# Fitting a Nanobody to a Cysteine-Proline Turn and Its Neighboring Helix

The target is a sulfurtransferase TusA family protein from Candidatus Bathyarchaeota archaeon, possibly one domain of a longer chain. The binder is a nanobody. Both are numbered sequentially along the chains shown, so the binder's numbers may differ from standard antibody schemes.

Target sequence: MDRLILDARGKMCPWPVLLTSEKLKTIDSGALIEVIVDYPPAKENVVRFAEMKGHVVVDVKEENGQWRIIIKKS

Starting binder sequence: EVKLVESGGGLVQPGGSLRLSCAASGSTFSYIYMGWYRQTPGKQRDLVADISDKEETSYGDSVKGRFTISRDNTKNTVYLQMNSLKPEDTAVYYCYGMSDDFNVYWGQGTQVTVSS

Modelled complex:
Amino acid sequence: MDRLILDARGKMCPWPVLLTSEKLKTIDSGALIEVIVDYPPAKENVVRFAEMKGHVVVDVKEENGQWRIIIKKS
Amino acid sequence: EVKLVESGGGLVQPGGSLRLSCAASGSTFSYIYMGWYRQTPGKQRDLVADISDKEETSYGDSVKGRFTISRDNTKNTVYLQMNSLKPEDTAVYYCYGMSDDFNVYWGQGTQVTVSS
């Protein structure tokens, strides 16, 4: 199953959370999304948002000041 | 009903100053971020400044050194002191707040016009 990618680089609060929330509404339970951010508070907030809403943060990969956050919709 | 209300906008000459305020009403939430975006016709909203509940600040590149954001957590109010205003600062300024349950609220906007 191909991952849906949400590129939120260059976005600052509140946009990474807002965009992640909207994208998650468009997919089925069990599906994966990859959220890409390059702003450290965005990484923290997207992870906390996903977990608070009951989704699973499968992985967070850090590379060159960017984070790829892998979320499984519950 | 949660409401964010901006005030302090208006017309000012280049080099002048304005102070914007945004007060949150109708909520019992804590806001983990409050801040300001601005929008000119035909463009997306751009970050002006925001401030966390730990007073960590962010500023857009074009306003650094000229604008100062602050907040009063006891009133759920955020302030934007705008100094050395330029015509390119002309925009509608929108307040936003993100609550501790990650709901996002926007104000209706206040016009700032910098013109001779």

The site poses a mixed chemical problem. One part is a loop holding the target's Met12, Cys13 and Pro14, which runs into a helix with Trp15, Val17 and Leu18: mostly greasy, with little charge to grip. Beside it lies a second helix, where Asn45, Arg48, Phe49, Met52 and Lys53 offer an aromatic ring and a greasy side chain among polar and positively charged groups. A good binder has to satisfy both surfaces at once.

The starting nanobody meets the first surface with Tyr33, Tyr37, Tyr96, Met98, Val104 and Trp106, and the second mainly with Phe102. Its Ser58 hydrogen-bonds to the target's Tyr39, at the edge of the site. Each trial below changes the current lead, and a change is carried forward only if the lead is replaced. All structures and binding outcomes here are computed, not measured, so read every claim about binding as a model's forecast.

## Trial 1: Phe102→Tyr/Val104→Pro

So here's the deal with the Phe102→Tyr/Val104→Pro variant: it is predicted to bind the target far worse, and the current lead stays. Both swaps sit in CDR3. In the lead, Phe102 lies against the target's Val17, Asn45, Arg48, Phe49 and Met52, while Val104 touches its Pro14 and Leu18. The model finds no reliable placement for either new side chain. Proline's rigidity may disturb the loop, but the pair can't be untangled here.

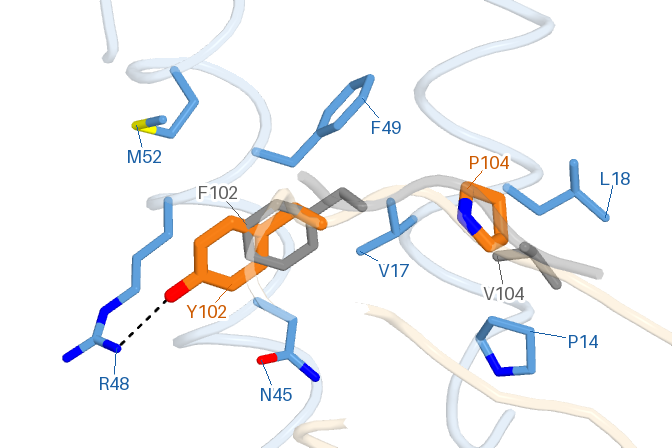
Phe102→Tyr and Val104→Pro, with the old side chains in gray, the new ones in orange and the target's Pro14, Val17, Leu18, Asn45, Arg48, Phe49 and Met52 in blue. Throughout, dashed lines are the polar contacts of just the one model drawn; only those that persist from model to model count as bonds in the text.

## Trial 2: Tyr33→Phe/Tyr96→Leu

It is the Tyr33→Phe/Tyr96→Leu variant whose binding is assessed here, and that binding is predicted to be far weaker than the current lead's, which stays. Tyr33, in CDR1, packs against the target's Cys13. Tyr96, in CDR3, touches Cys13 and Pro14, and its side chain hydrogen-bonds to Cys13's backbone. Neither replacement settles into a trustworthy pose. Both swaps remove a hydroxyl, so lost polarity is a plausible cause, though which loss matters more is unknown.

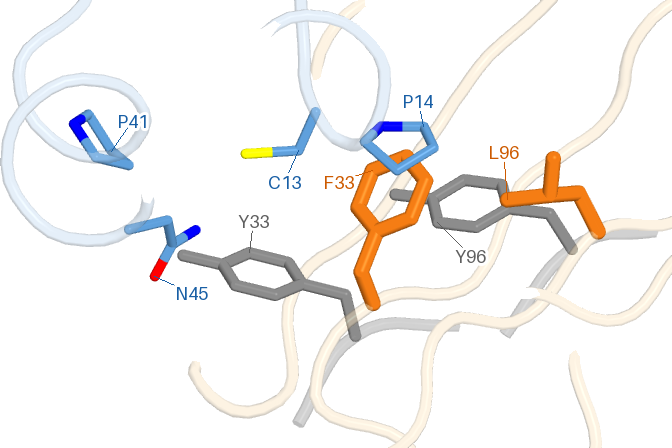
Tyr33→Phe and Tyr96→Leu, shown with the target's Cys13, Pro14, Pro41 and Asn45.

## Trial 3: Asp101→Val/Val104→Met

Against the target, Asp101→Val/Val104→Met makes for a much worse binder, by prediction, and the lead is kept. Asp101, in CDR3, makes only marginal contact with the target's Lys53. Val104 has the more substantial role, against Pro14 and Leu18. With both changed, the model can't place either residue with confidence. One swap removes a negative charge near a lysine and the other adds bulk where valine sits; either could contribute.

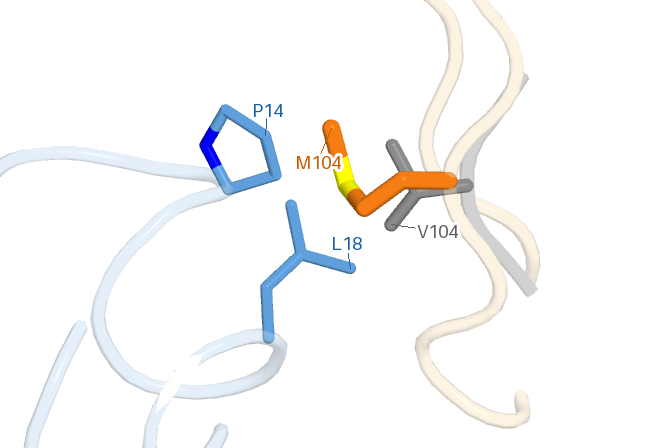
Val104→Met laid onto the earlier design's pose, near the target's Pro14 and Leu18.

## Trial 4: Asp100→Asn/Asp101→Asn

Swap in Asp100→Asn/Asp101→Asn and the binder is expected to end up binding about as well as the current lead, which is retained. Both positions are in CDR3, at the fringe of the interface. Asp100 grazes the target's Met52, and Asn100 does the same. Asp101's slight contact with the target's Lys53 disappears. Since these contacts are so slim, there is probably little to lose by neutralizing the two acids here.

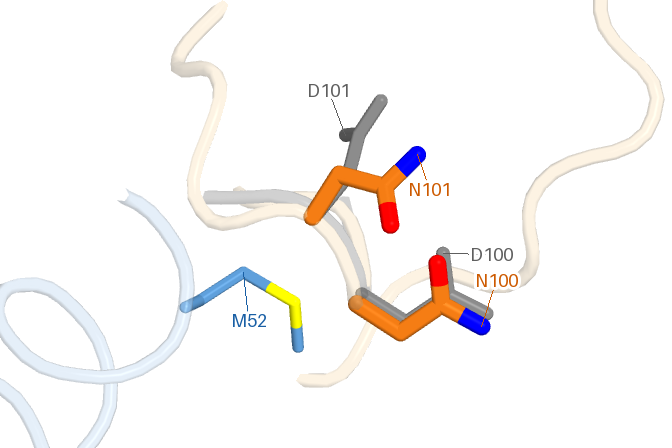
Asp100→Asn and Asp101→Asn, shown with the target's Met52.

## Trial 5: Met98→Gln/Asp101→Tyr

So here's the deal with the Met98→Gln/Asp101→Tyr variant: it is modelled as binding far worse, so the lead doesn't change. Met98, in CDR3, covers the target's Cys13 and Pro14, while Asp101 only brushes Lys53. Neither new side chain has a dependable position. Glutamine puts a polar amide where a greasy side chain had been, a likely mismatch for this part of the target, but the tyrosine may share the blame.

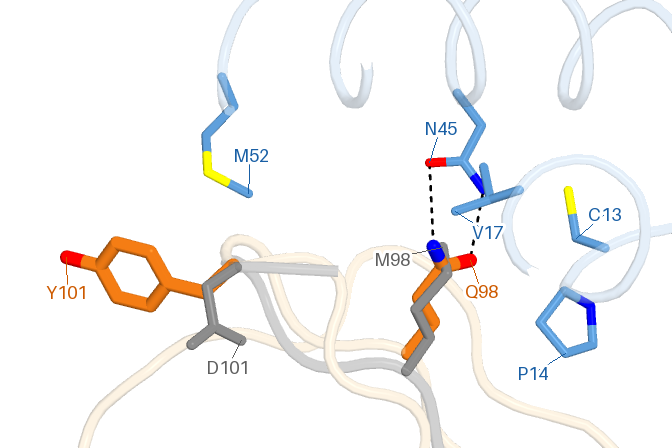
Met98→Gln and Asp101→Tyr, shown with the target's Cys13, Pro14, Val17, Asn45 and Met52.

## Trial 6: Met98→Tyr/Phe102→Tyr

It is the Met98→Tyr/Phe102→Tyr variant being assessed now, and its predicted binding is far weaker than the current lead's. The lead holds. Two CDR3 residues change: Met98, which lies on the target's Cys13 and Pro14, and Phe102, which reaches across Val17, Asn45, Arg48, Phe49 and Met52. The model loses confidence in both positions. Tyrosine is bulkier than methionine, so crowding at 98 is possible, but the contacts don't settle the matter.

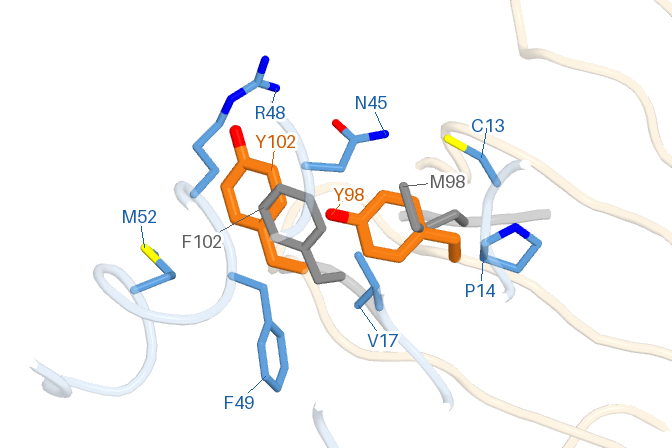
Met98→Tyr and Phe102→Tyr, shown with the target's Cys13, Pro14, Val17, Asn45, Arg48, Phe49 and Met52.

## Trial 7: Tyr33→Gln/Asp50→Pro

Against the target, Tyr33→Gln/Asp50→Pro makes for a worse binder in the model's estimate, and the lead carries on. Tyr33 in CDR1 packs on the target's Cys13; Asp50 in CDR2 touches that same cysteine only lightly. Both replacements end up without a well-defined pose. Glutamine gives up the aromatic ring that faces Cys13, which may explain part of the loss, with proline's rigidity a second suspect.

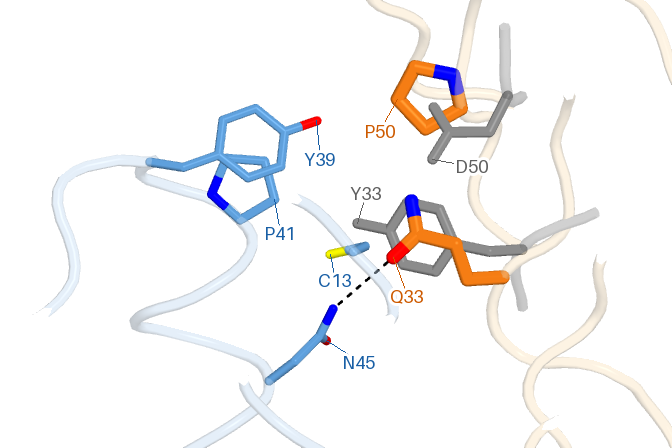
Tyr33→Gln and Asp50→Pro, shown with the target's Cys13, Tyr39, Pro41 and Asn45.

## Trial 8: Asp101→Tyr/Phe102→Thr

Swap in Asp101→Tyr/Phe102→Thr and the binder is predicted to end up far weaker, leaving the lead in place. These CDR3 neighbors face the target's second helix: Asp101 glances off Lys53, and Phe102 covers Val17, Asn45, Arg48, Phe49 and Met52. Neither substitute can be placed reliably. Threonine is small and has no ring, so it probably can't fill the space that phenylalanine occupies.

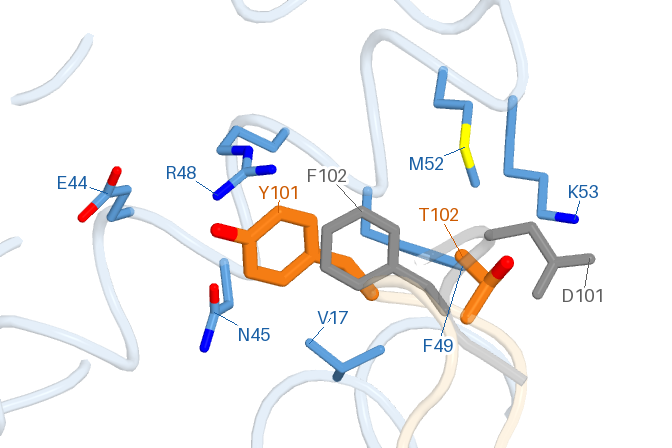
Asp101→Tyr and Phe102→Thr laid onto the earlier design's pose, near the target's Val17, Glu44, Asn45, Arg48, Phe49, Met52 and Lys53.

## Trial 9: Thr28→Ser/Ser58→Val

So here's the deal with the Thr28→Ser/Ser58→Val variant: it is predicted to bind the target better, and it becomes the current lead. Residue 28, in CDR1, has no steady contact with the target before or after. Ser58, in CDR2, hydrogen-bonds to the target's Tyr39; Val58 gives up that bond and only skims Met12 and Tyr39. The visible contacts don't account for the gain, though valine's greasier character may suit Met12.

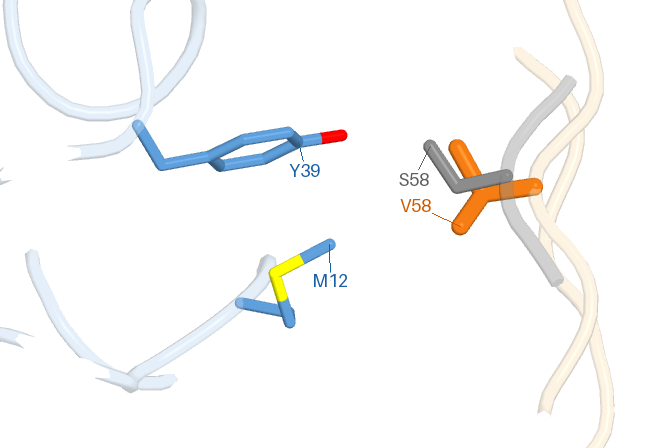
Ser58→Val, shown with the target's Met12 and Tyr39.

## Trial 10: Met98→Leu/Phe102→Tyr

It is the Met98→Leu/Phe102→Tyr variant whose binding is assessed here, and that binding is predicted to be stronger than the current lead's. The pair is carried forward. Leu98 keeps the contact with the target's Cys13 but drops Pro14 and Val17. Tyr102 leaves Val17, stays on Asn45, Arg48 and Phe49, and picks up Met52. Nearby, the unchanged Asn103 gains a hydrogen bond to Lys53. Tyrosine keeps an aromatic ring while adding polarity, a plausible match for this mixed helix, but the two swaps share the credit.

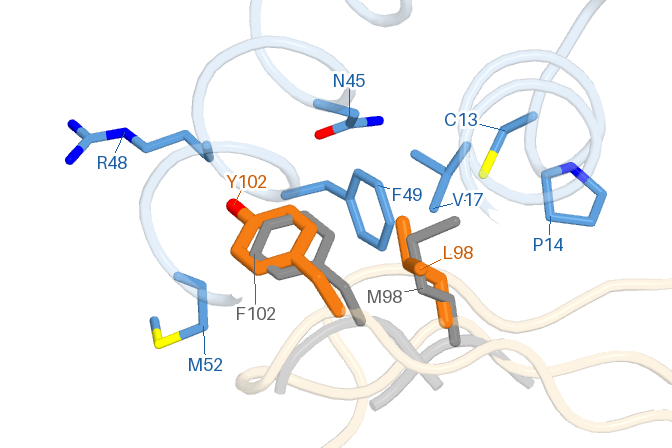
Met98→Leu and Phe102→Tyr, shown with the target's Cys13, Pro14, Val17, Asn45, Arg48, Phe49 and Met52.

## Trial 11: Thr57→Ile/Asn103→Asp

Against the target, Thr57→Ile/Asn103→Asp makes for a better binder, according to the prediction, and takes over as the lead. Residue 57, in CDR2, has no steady target contact in either form. Residue 103, in CDR3, hydrogen-bonds to the target's Lys53 as asparagine and forms a salt bridge with it as aspartate. Opposite charges attract, so the acid is the likelier source of the gain, although Thr57→Ile was never tried separately.

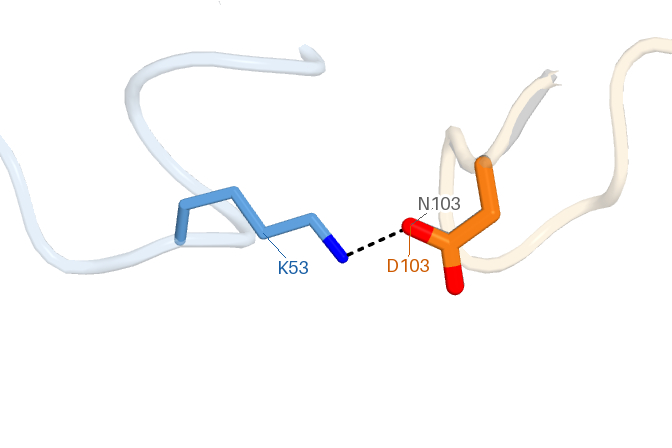
Asn103→Asp, shown with the target's Lys53.

## Trial 12: Asp50→His/Tyr102→Leu

Swap in Asp50→His/Tyr102→Leu and the binder is expected to end up far weaker, so the lead is unchanged. His50 gains contacts, packing on the target's Cys13 and Tyr39 and hydrogen-bonding to Tyr39, and Tyr96 regains its bond to Cys13's backbone. Against that, Leu102 loses Met52, and the unchanged Val104 loses Leu18. The missing aromatic ring at 102 may outweigh the gains: more contacts don't guarantee a better prediction.

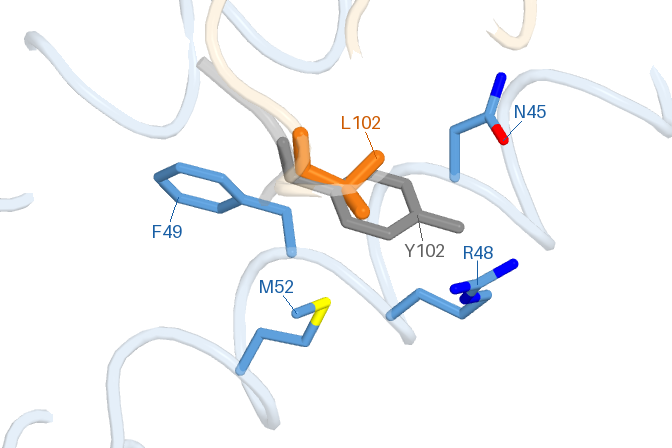
Tyr102→Leu, shown with the target's Asn45, Arg48, Phe49 and Met52.

## Trial 13: Val58→Ser/Tyr102→Phe

So here's the deal with the Val58→Ser/Tyr102→Phe variant: it is modelled as binding far worse, and the lead remains. Both swaps restore starting residues. Ser58 recovers its hydrogen bond to the target's Tyr39, and Phe102 packs on the same four residues as Tyr102: Asn45, Arg48, Phe49 and Met52. Elsewhere, the binder's Arg45 loses Trp15 and Val104 loses Leu18. Those losses fit the decline, but the contacts don't show which swap causes them.

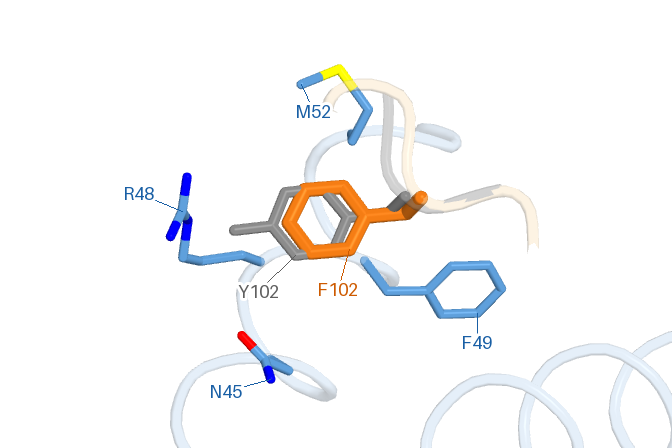
Tyr102→Phe, shown with the target's Asn45, Arg48, Phe49 and Met52.

## Trial 14: Asp50→Trp/Val104→Ile

It is the Asp50→Trp/Val104→Ile variant under assessment, and its predicted binding is far weaker than that of the current lead, which stays. Asp50 in CDR2 lightly touches the target's Cys13, and Val104 in CDR3 packs on Pro14 and Leu18. Neither newcomer has a confident placement. Both side chains are larger than the ones they replace, so lack of room is a reasonable guess.

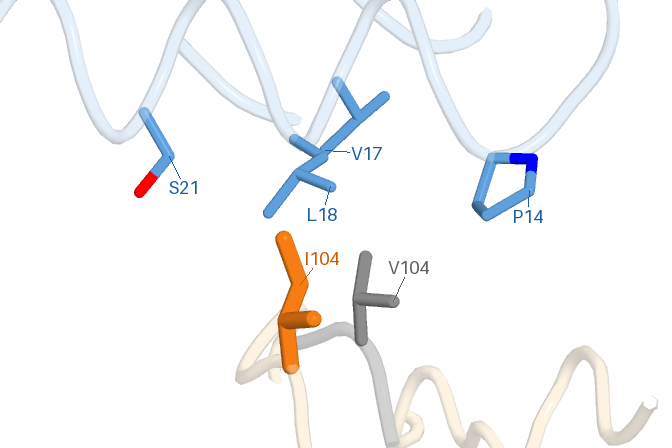
Val104→Ile, shown with the target's Pro14, Val17, Leu18 and Ser21.

## Trial 15: Tyr33→Leu/Tyr102→Phe

Against the target, Tyr33→Leu/Tyr102→Phe makes for a much worse binder, on the model's reckoning, and is not carried forward. Tyr33 packs on the target's Cys13, and Tyr102 on Asn45, Arg48, Phe49 and Met52. The model can't fix a position for either replacement. Two hydroxyls and one aromatic ring disappear together, so the loss may reflect both polarity and shape.

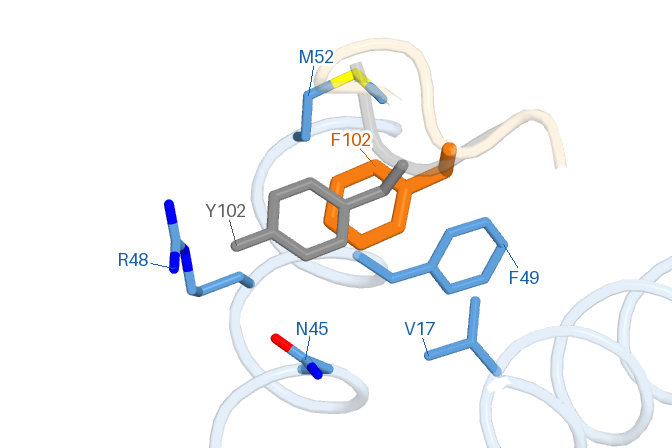
Tyr102→Phe, shown with the target's Val17, Asn45, Arg48, Phe49 and Met52.

## Trial 16: Tyr96→Lys/Asp101→Val

Swap in Tyr96→Lys/Asp101→Val and the binder is predicted to end up far weaker; the lead stands. In the lead, Tyr96 packs on the target's Cys13 and Pro14, and Asp101 now hydrogen-bonds to Lys53 through its own backbone. Both new residues lack a credible pose. Lysine brings a charge to a largely uncharged patch, a probable handicap, though the change at 101 could also matter.

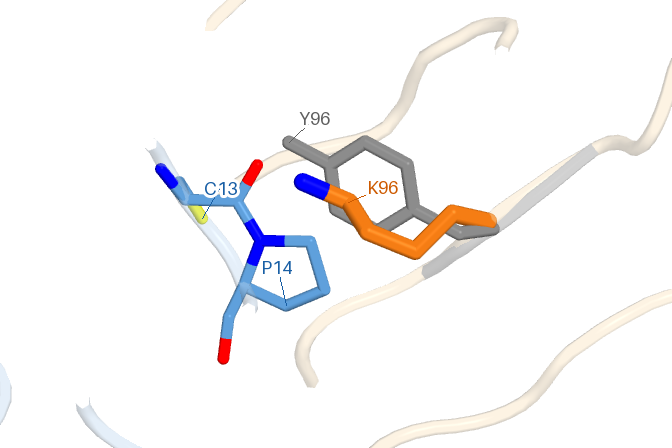
Tyr96→Lys laid onto the earlier design's pose, near the target's Cys13 and Pro14.

## Trial 17: Tyr33→Met/Asp101→Glu

So here's the deal with the Tyr33→Met/Asp101→Glu variant: it is predicted to bind far worse, and the lead is kept. Met33 still packs on the target's Cys13, but the neighboring Leu98 loses that residue. Glu101 retains the negative charge yet gives up the backbone hydrogen bond to Lys53, merely grazing Met52 and Lys53. The longer acid may shift the loop, so charge alone doesn't seem to be what position 101 supplies.

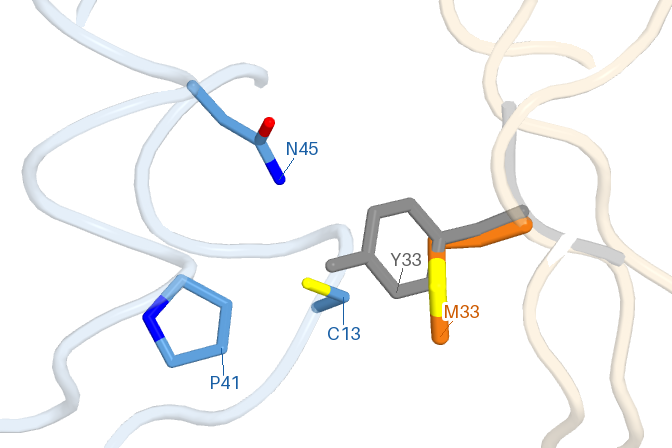
Tyr33→Met, shown with the target's Cys13, Pro41 and Asn45.

## Trial 18: Tyr33→Arg/Tyr96→Ala

It is the Tyr33→Arg/Tyr96→Ala variant whose binding is assessed here, and that binding is predicted to be far weaker than the current lead's. No change is made to the lead. Both tyrosines rest on the target's Cys13, with Tyr96 also on Pro14. Their replacements can't be positioned with confidence. Arginine adds charge, alanine removes most of the side chain, and both lose an aromatic ring, any of which could hurt.

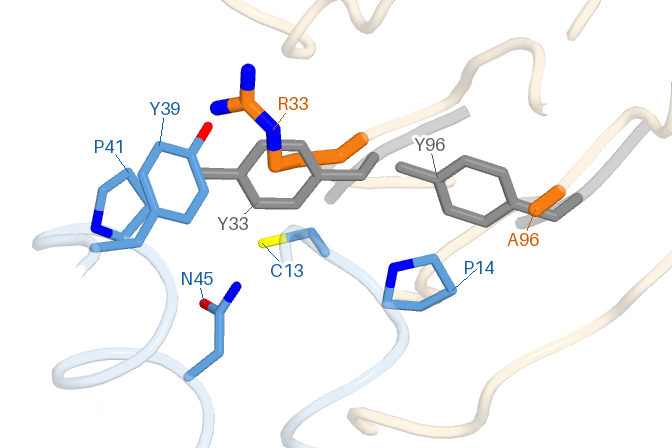
Tyr33→Arg and Tyr96→Ala, shown with the target's Cys13, Pro14, Tyr39, Pro41 and Asn45.

## Trial 19: Tyr96→Trp/Val104→Leu

Against the target, Tyr96→Trp/Val104→Leu makes for a much worse binder, as the model sees it, and the lead survives. Tyr96 packs on the target's Cys13 and Pro14, Val104 on Pro14 and Leu18. Neither substitute gets a reliable pose. Both keep the general character of the original but are larger, which suggests that space around Pro14 is limited.

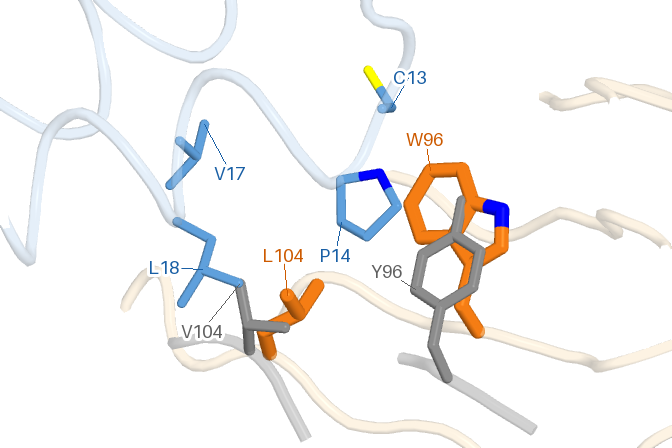
Val104→Leu and Tyr96→Trp, shown with the target's Cys13, Pro14, Val17 and Leu18.

## The final design

The best design is the lead set in Trial 11. It carries Thr28→Ser, Thr57→Ile, Ser58→Val, Met98→Leu, Phe102→Tyr and Asn103→Asp, and is predicted to bind far better than the starting nanobody.

Final binder sequence: EVKLVESGGGLVQPGGSLRLSCAASGSSFSYIYMGWYRQTPGKQRDLVADISDKEEIVYGDSVKGRFTISRDNTKNTVYLQMNSLKPEDTAVYYCYGLSDDYDVYWGQGTQVTVSS

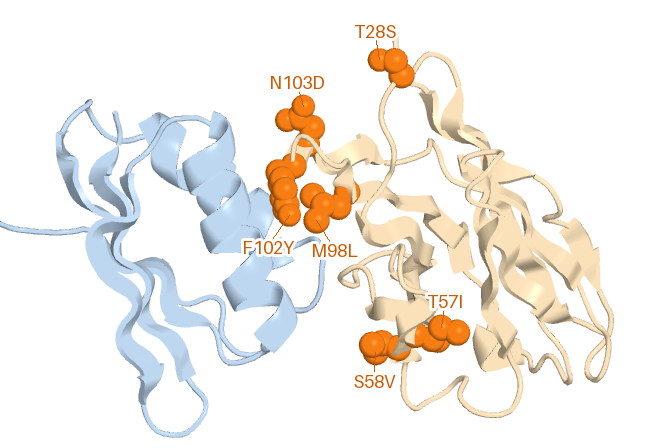
The whole final complex, with the target in pale blue, the binder in pale orange and the side chains that differ from the start as orange spheres.

## What this target wants from a binder

Around the target's Cys13 and Pro14, the predictions favor tyrosines at binder positions 33 and 96. Every replacement tried at either position scores worse, including the close relatives phenylalanine at 33 and tryptophan at 96, though always with a second swap alongside. Valine suits position 104, against Pro14 and Leu18: proline, methionine, isoleucine and leucine all accompany large predicted losses. At 98, leucine works in the final combination, while glutamine and tyrosine appear only in failing pairs.

Facing the second helix, position 102 favors an aromatic side chain, and tyrosine in the final setting. That preference depends on context, because tyrosine also appears in two losing pairs from the starting design. Position 103 favors an acid to meet the target's Lys53. At 101, aspartate's backbone bond to that lysine seems worth protecting; only asparagine, tried before that bond appeared, comes out even.

Position 58 is less clear: valine arrives with a gain despite losing a hydrogen bond. Avoid proline, histidine or tryptophan at 50, charge at 33 or 96, and extra bulk at 104. The framework residues Tyr37, Arg45, Leu47 and Trp106 also carry contacts in the final model, but none was varied, so their importance remains untested.